Researcher: A loop methionine stands out at this site on the target, a SpoOB alpha-helical domain-containing protein from Lentibacillus.

The target sequence is MDDKDVIELLRHYRHDLMNHLQIVQGYLSMGKTDKVQVKLKAYMEELQEEGKLIHLNVPAFALSILQFNFLHTNFRLTYHIHTENEKLASVDQLLAERCQNVMKEIKKAADEMALYELDVHLYDADSDTLELEVAVSGKLADERSFMQTMENMGHDVTVHYQDEKIKCTVSIPCKRGG

The starting minibinder is MRTILLFIKRFGPSEELHKVWAPLMEILKLQMKGLTGSDEYQRRLQEAYQILKDYFGPEIITFEKVKRMVEE

In silico complex, binder last:
Amino acid sequence: MDDKDVIELLRHYRHDLMNHLQIVQGYLSMGKTDKVQVKLKAYMEELQEEGKLIHLNVPAFALSILQFNFLHTNFRLTYHIHTENEKLASVDQLLAERCQNVMKEIKKAADEMALYELDVHLYDADSDTLELEVAVSGKLADERSFMQTMENMGHDVTVHYQDEKIKCTVSIPCKRGG
Amino acid sequence: MRTILLFIKRFGPSEELHKVWAPLMEILKLQMKGLTGSDEYQRRLQEAYQILKDYFGPEIITFEKVKRMVEE
């Protein structure tokens, strides 16, 4: 990621923050203090989740997640970090590449005119394995082809249909330090 | 168009977000055809404005703001 890409990401974050503040100011000017409280709480919780992502020391993965919504306007990505493992730096590139490959295949199967929800979870599966879960909500143009493609990506990737979502799970080996 | 898609996507998963998506996609199709002066374009723009105003309120959403974001 070069300096130009860093500046563009900062521009997007700046505009996003200004939009949040304008919404809060609008609710305040209407006297809707309950909506002000709800919006501030939601934004603070989002920043807390972002802090967890940043503290994992996985910059390539973190940038893939943080840039996604700005890069792909017909997707709404949310993420949740359930691991406090501090030794993930050695798997950053593998984690980023697997995440990007899953997202690439989802994007290929998507209709550009439809809105999709992506829900990304990162958690400890066991003592030596990290698990990345990507769930997509919305009607993919060719779900059968997509699921077949995902099943062929490798034994570390599973895909299944659950709760009207397609869930892709990627197992990432990670060693605990001693 | 990008501006309004990023705006609405950021401010919550709601049934209104999914409802406003359809008129926004019709506006996009009309933009790609160069039909931004058509009656259909104005009707879809008013439709999107009304959905957003009902959700966010008149202090946050004005027709001019929606038109600007759609065309930016």

How do they meet?

Modeller: All structures and outcomes here are computed predictions about the interface, not measurements. The binder's first helix spans target N19 and T73, its second lies against that methionine, M113, and a later loop reaches target I23 and M30.

Researcher: The first round is R10S, removing a helix 1 arginine's salt bridges to target D16 and E46. Is the predicted effect enhancing, neutral or detrimental?

Modeller: Neutral, so it is not kept. Serine hydrogen-bonds to target D16, N19 and, through its backbone, H20, which may compensate.

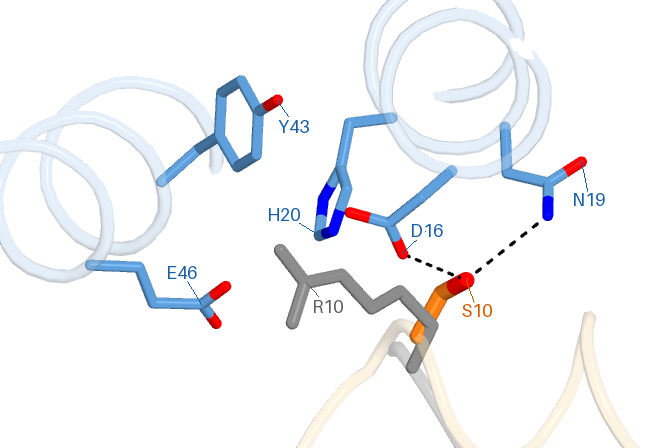
R10S, old side chain gray and new orange, with target D16, N19, H20 and E46 in blue. Throughout, dashed lines are the polar contacts of just the one model drawn; the text goes by what most predictions agree on, which may be fewer bonds.

Researcher: Binder L28, in helix 2, touches target M113. Does L28F strengthen predicted binding?

Modeller: No, it is about level, and leucine stays. The ring meets the same methionine, apparently adding little.

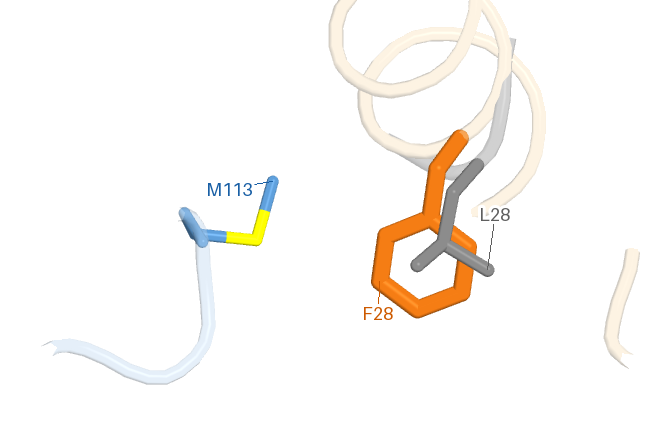
L28F beside target M113.

Researcher: The binder's loop residue I60 rests against target I23, G26, Y27 and M30. Does I60T weaken modelled binding?

Modeller: Yes, it does. Threonine only grazes target Q22, I23 and G26, probably being too small and polar for this greasy patch.

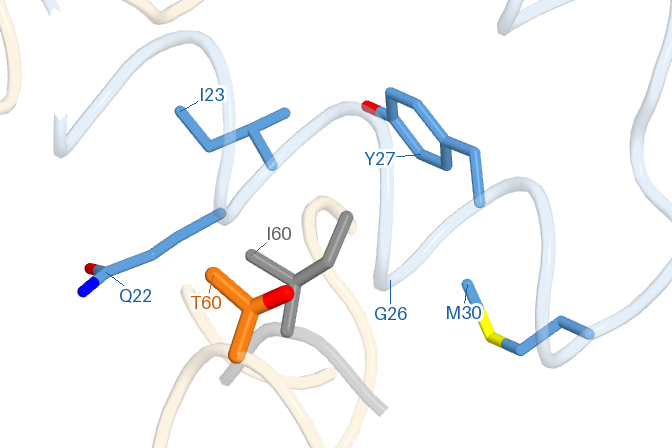
I60T with target I23, G26, Y27 and M30.

Researcher: Binder F7 and F11 touch target N19 and I23, F11 also meets target H20 and K39, and L28 meets target M113. How would you classify F7Y/F11Q/L28K?

Modeller: Enhancing, by prediction, and all three carry forward. Tyrosine keeps its contacts, glutamine hydrogen-bonds to target K39, and lysine has no lasting partner. Polar groups may suit these positions, but no single edit can take the credit.

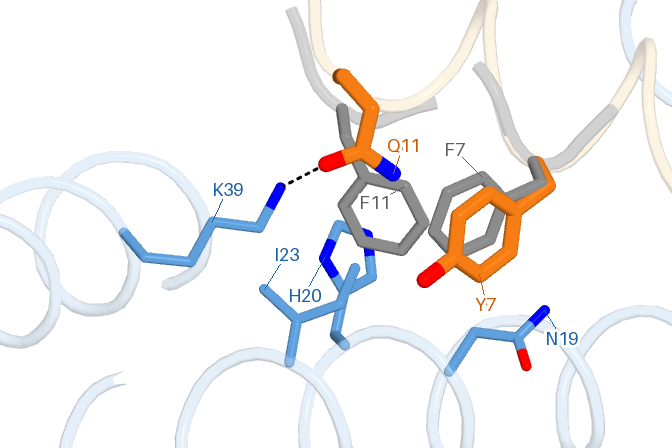
F11Q and F7Y with target N19, H20, I23 and K39.

Researcher: In helix 2, W21 lies against target N74, A114 and L115 and hydrogen-bonds to M113's backbone, while binder M32 has no steady partner. Is W21F/M32E expected to bind more strongly?

Modeller: No, predicted binding weakens greatly. Phenylalanine, lacking the ring NH, retains only target L115, and glutamate stays unengaged. The smaller ring is a suspect, though not isolated here.

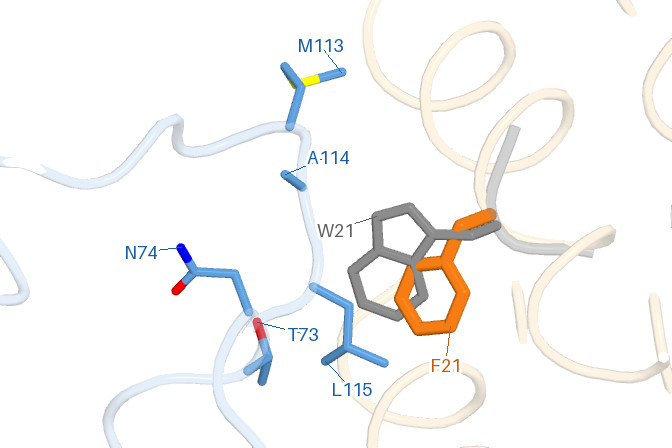
W21F with target N74, M113, A114 and L115.

Researcher: Binder Y7 touches target N19 and I23, and loop residue E59 touches target M30. Is Y7W/E59Y predicted to be weaker?

Modeller: Yes, far weaker. Both keep their partners, but binder W21 loses target A114 and binder I60 loses target I23. The added bulk may disturb the fit.

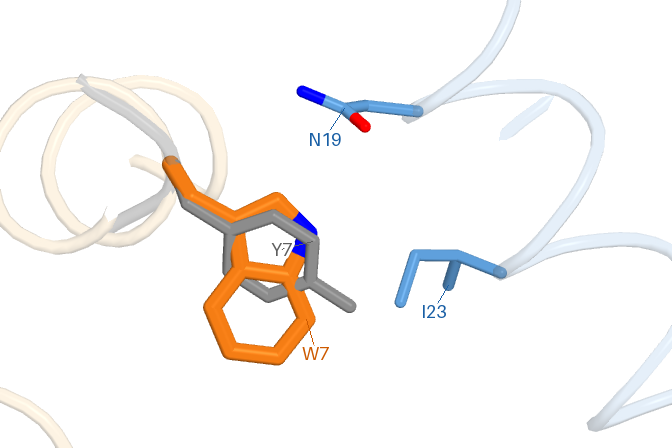
Y7W with target N19 and I23.

Researcher: Binder P23, in helix 2, makes no consistent target contact. What is the predicted effect of P23V?

Modeller: Enhancing, so it is kept. Valine has no partner either, but binder K9 regains contact with target F75. Replacing proline may steady the helix.

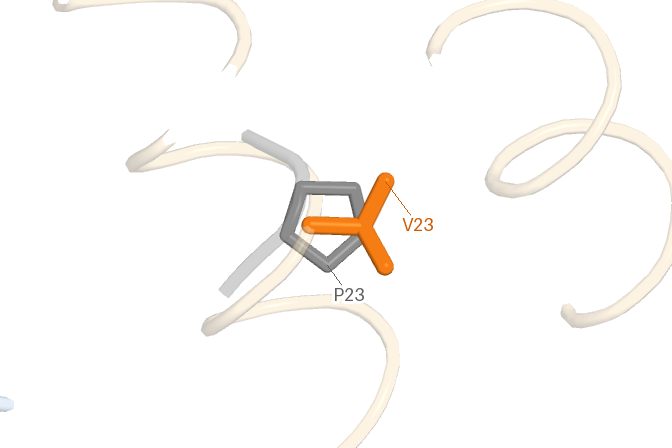
P23V, with no target residue near enough to draw.

Researcher: Helix 1 residues L5 and L6 touch target T73, and binder I60 covers its greasy patch. Does L5A/L6N/I60M improve modelled binding?

Modeller: No, it weakens sharply. Methionine still covers the patch, but alanine loses contact and asparagine just brushes target N69. Losing the leucines may be the cost, though the edits are not separated.

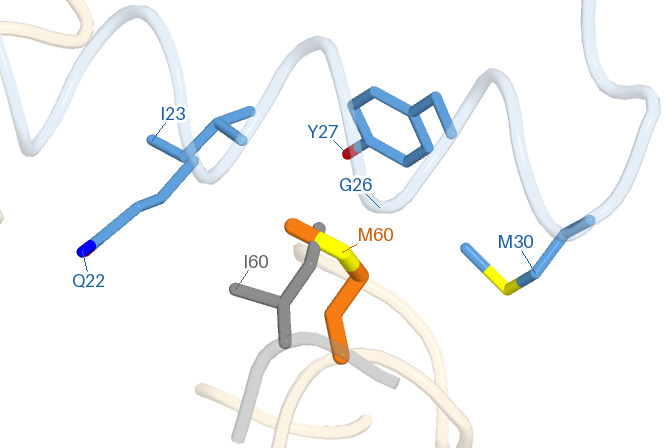
I60M with target I23, G26, Y27 and M30.

Researcher: L6K/R10Q/I60N replaces the leucine on target T73, the salt-bridging arginine and that same isoleucine. Does predicted binding suffer?

Modeller: Yes, severely. The binder cannot be placed reliably, so there are no new contacts to interpret.

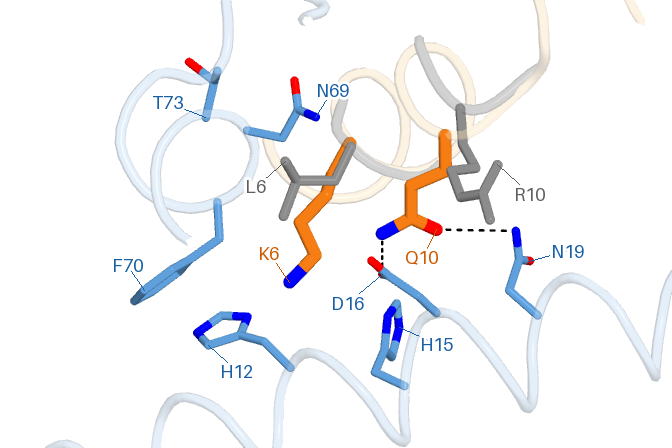
R10Q and L6K with target D16, N19, F70 and T73.

Researcher: Binder W21 now touches target N74 and L115 and bonds to M113's backbone. How does W21H classify?

Modeller: Strongly detrimental in the prediction. Histidine touches target N74, A114 and L115 without that bond. In this design, the bond or the larger ring seems to matter.

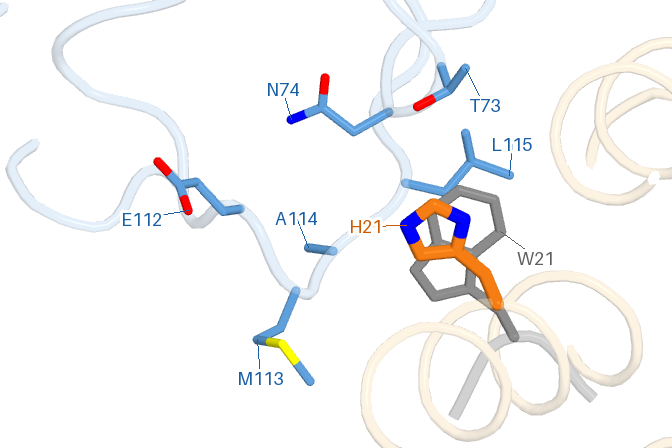
W21H with target N74, M113, A114 and L115.

Researcher: R2, in helix 1, hydrogen-bonds to the backbone of target F70. Does R2H bring stronger predicted binding?

Modeller: No, much weaker. Histidine keeps the bond and adds target T73, so contacts don't explain it. Lost positive charge might.

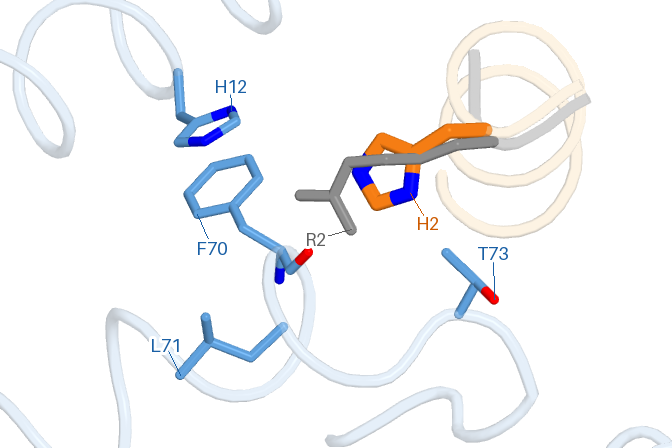
R2H with target F70 and T73.

Researcher: Y7F/W21F changes the rings lying on target N19 and I23 and on target N74 and L115. Is it a weaker binder?

Modeller: Yes, predicted to be weaker. Binder F7 keeps its partners, while F21 adds target A114 but loses the M113 bond, a possible cause.

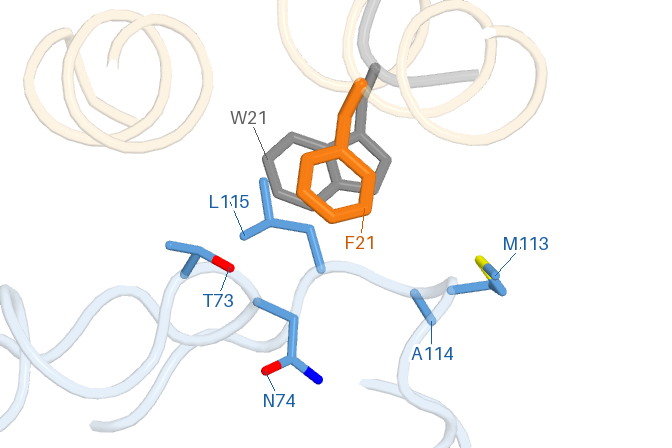
W21F with target N74, M113, A114 and L115.

Researcher: How would you classify W21F alone, replacing that tryptophan bonded to target M113?

Modeller: Strongly detrimental, as modelled. Phenylalanine again touches target N74, A114 and L115 without the bond. This edit suffices to do harm, and Y7F may have softened the previous loss.

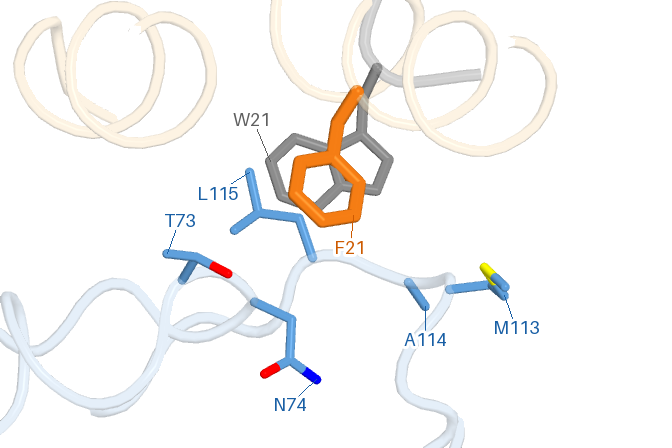
W21F beside target N74, M113 and L115.

Researcher: Binder G12, in a loop, grazes target R76, and E16, in helix 2, has no steady partner. Does G12L/E16I beat the best design so far?

Modeller: Yes, stronger binding is predicted, and both are kept. Leucine's backbone hydrogen-bonds to target R76, while isoleucine stays unengaged. Binder Q11 gains target H20 and I23, suggesting the helix settles differently.

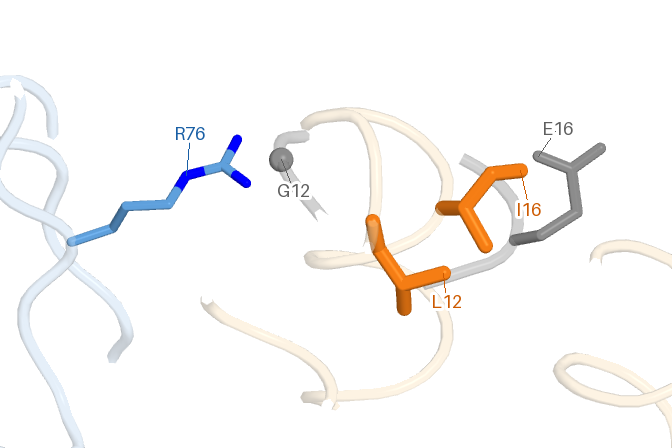
G12L and E16I with target R76.

Researcher: Binder W21 now touches target T73, N74, A114 and L115, still bonding to M113. Does W21H weaken this design?

Modeller: Not weaker, about equivalent in the prediction, and tryptophan stays. Histidine keeps only target A114 and L115, so its contacts don't explain the tolerance. Perhaps G12L/E16I reduces reliance on this position.

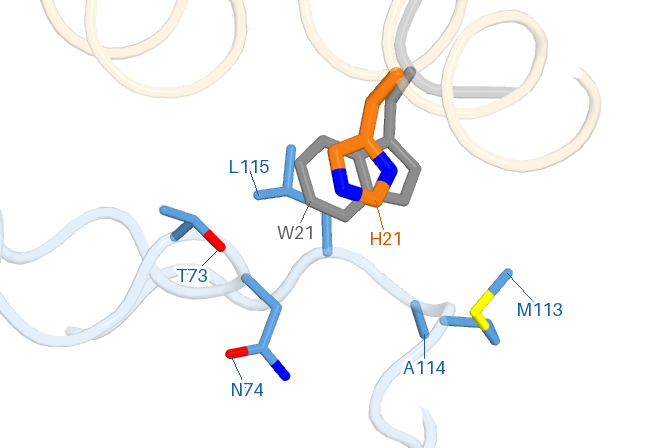
W21H with target T73, N74, M113, A114 and L115.

Researcher: Binder R10 bridges to target D16 and E46 and bonds to H20, while L17, in helix 2, touches target R76 and L115. What is the modelled effect of R10S/L17M?

Modeller: Enhancing, and both carry forward. Serine hydrogen-bonds to target D16 and H20, and flexible methionine adds target E117. The earlier neutral R10S hints that methionine helps, but the surrounding design has changed.

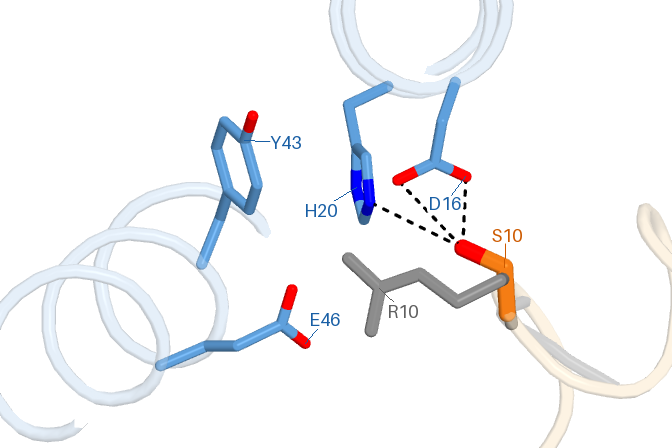
R10S with target D16, H20 and E46.

Researcher: Binder R2 touches and bonds to target F70, and Y55, in helix 3, skims target Y27 and K35. Does R2K/Y55W strengthen predicted binding?

Modeller: No, it roughly matches, and neither is kept. Lysine preserves the bond and touches target T73, while tryptophan remains peripheral. Retaining the charge may be why lysine is tolerated.

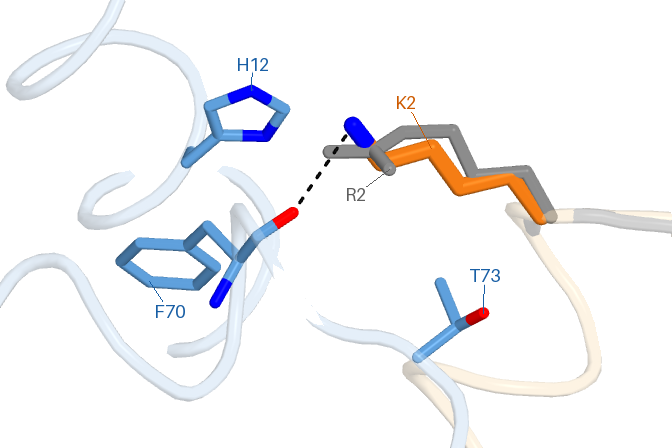
R2K with target H12, F70 and T73.

Researcher: Binder Y7 touches target N19, and F56, in helix 3, touches target I23. Is Y7R/F56I expected to be weaker?

Modeller: Yes, far weaker by prediction. Both keep their partners and arginine bonds to target Q22, but binder K9 and Q11 lose their bonds to target R76 and K39. The pair may shift the whole fit.

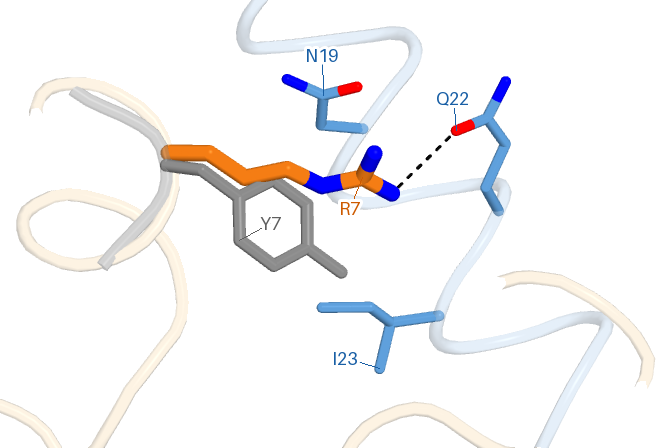
Y7R with target N19, Q22 and I23.

Researcher: Which design is best overall?

Modeller: The one carrying F7Y/R10S/F11Q/G12L/E16I/L17M/P23V/L28K, predicted to bind far better than the start, with a confidently modelled interface.

Its sequence is MRTILLYIKSQLPSEIMHKVWAVLMEIKKLQMKGLTGSDEYQRRLQEAYQILKDYFGPEIITFEKVKRMVEE

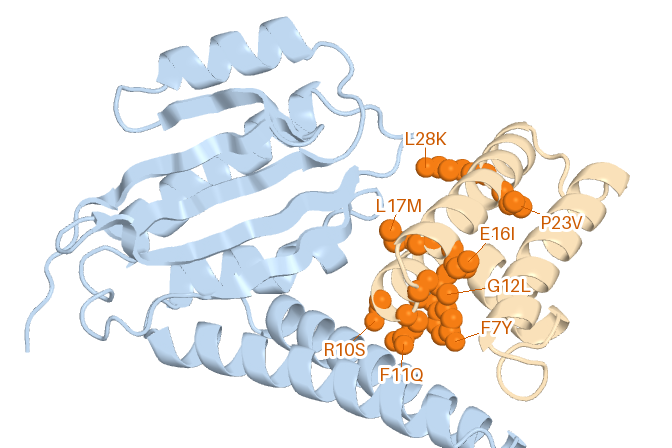
The final complex, target pale blue and binder pale orange, with side chains changed from the start as orange spheres.

Researcher: What does this target want from a binder?

Modeller: Along helix 1, the predictions favor a positive residue at 2 beside target F70, leucines at 5 and 6, and tyrosine or perhaps phenylalanine at 7. K9, never varied, bonds to the backbone of target N69, H72 and F75. Polar side chains at 10 and 11 suit target D16, H20 and K39.

In helix 2, they favor methionine at 17, valine over proline at 23, and tryptophan at 21 against the target's M113 loop. Binder L12 and I16 help as a pair, and hydrophobic F56 and I60 cover the patch around target I23.

They argue against histidine at 2, threonine at 60 and smaller rings at 21, although histidine is tolerated there in one later design. Tryptophan or arginine at 7 and polar residues at 6 also look risky, but appear only alongside other edits.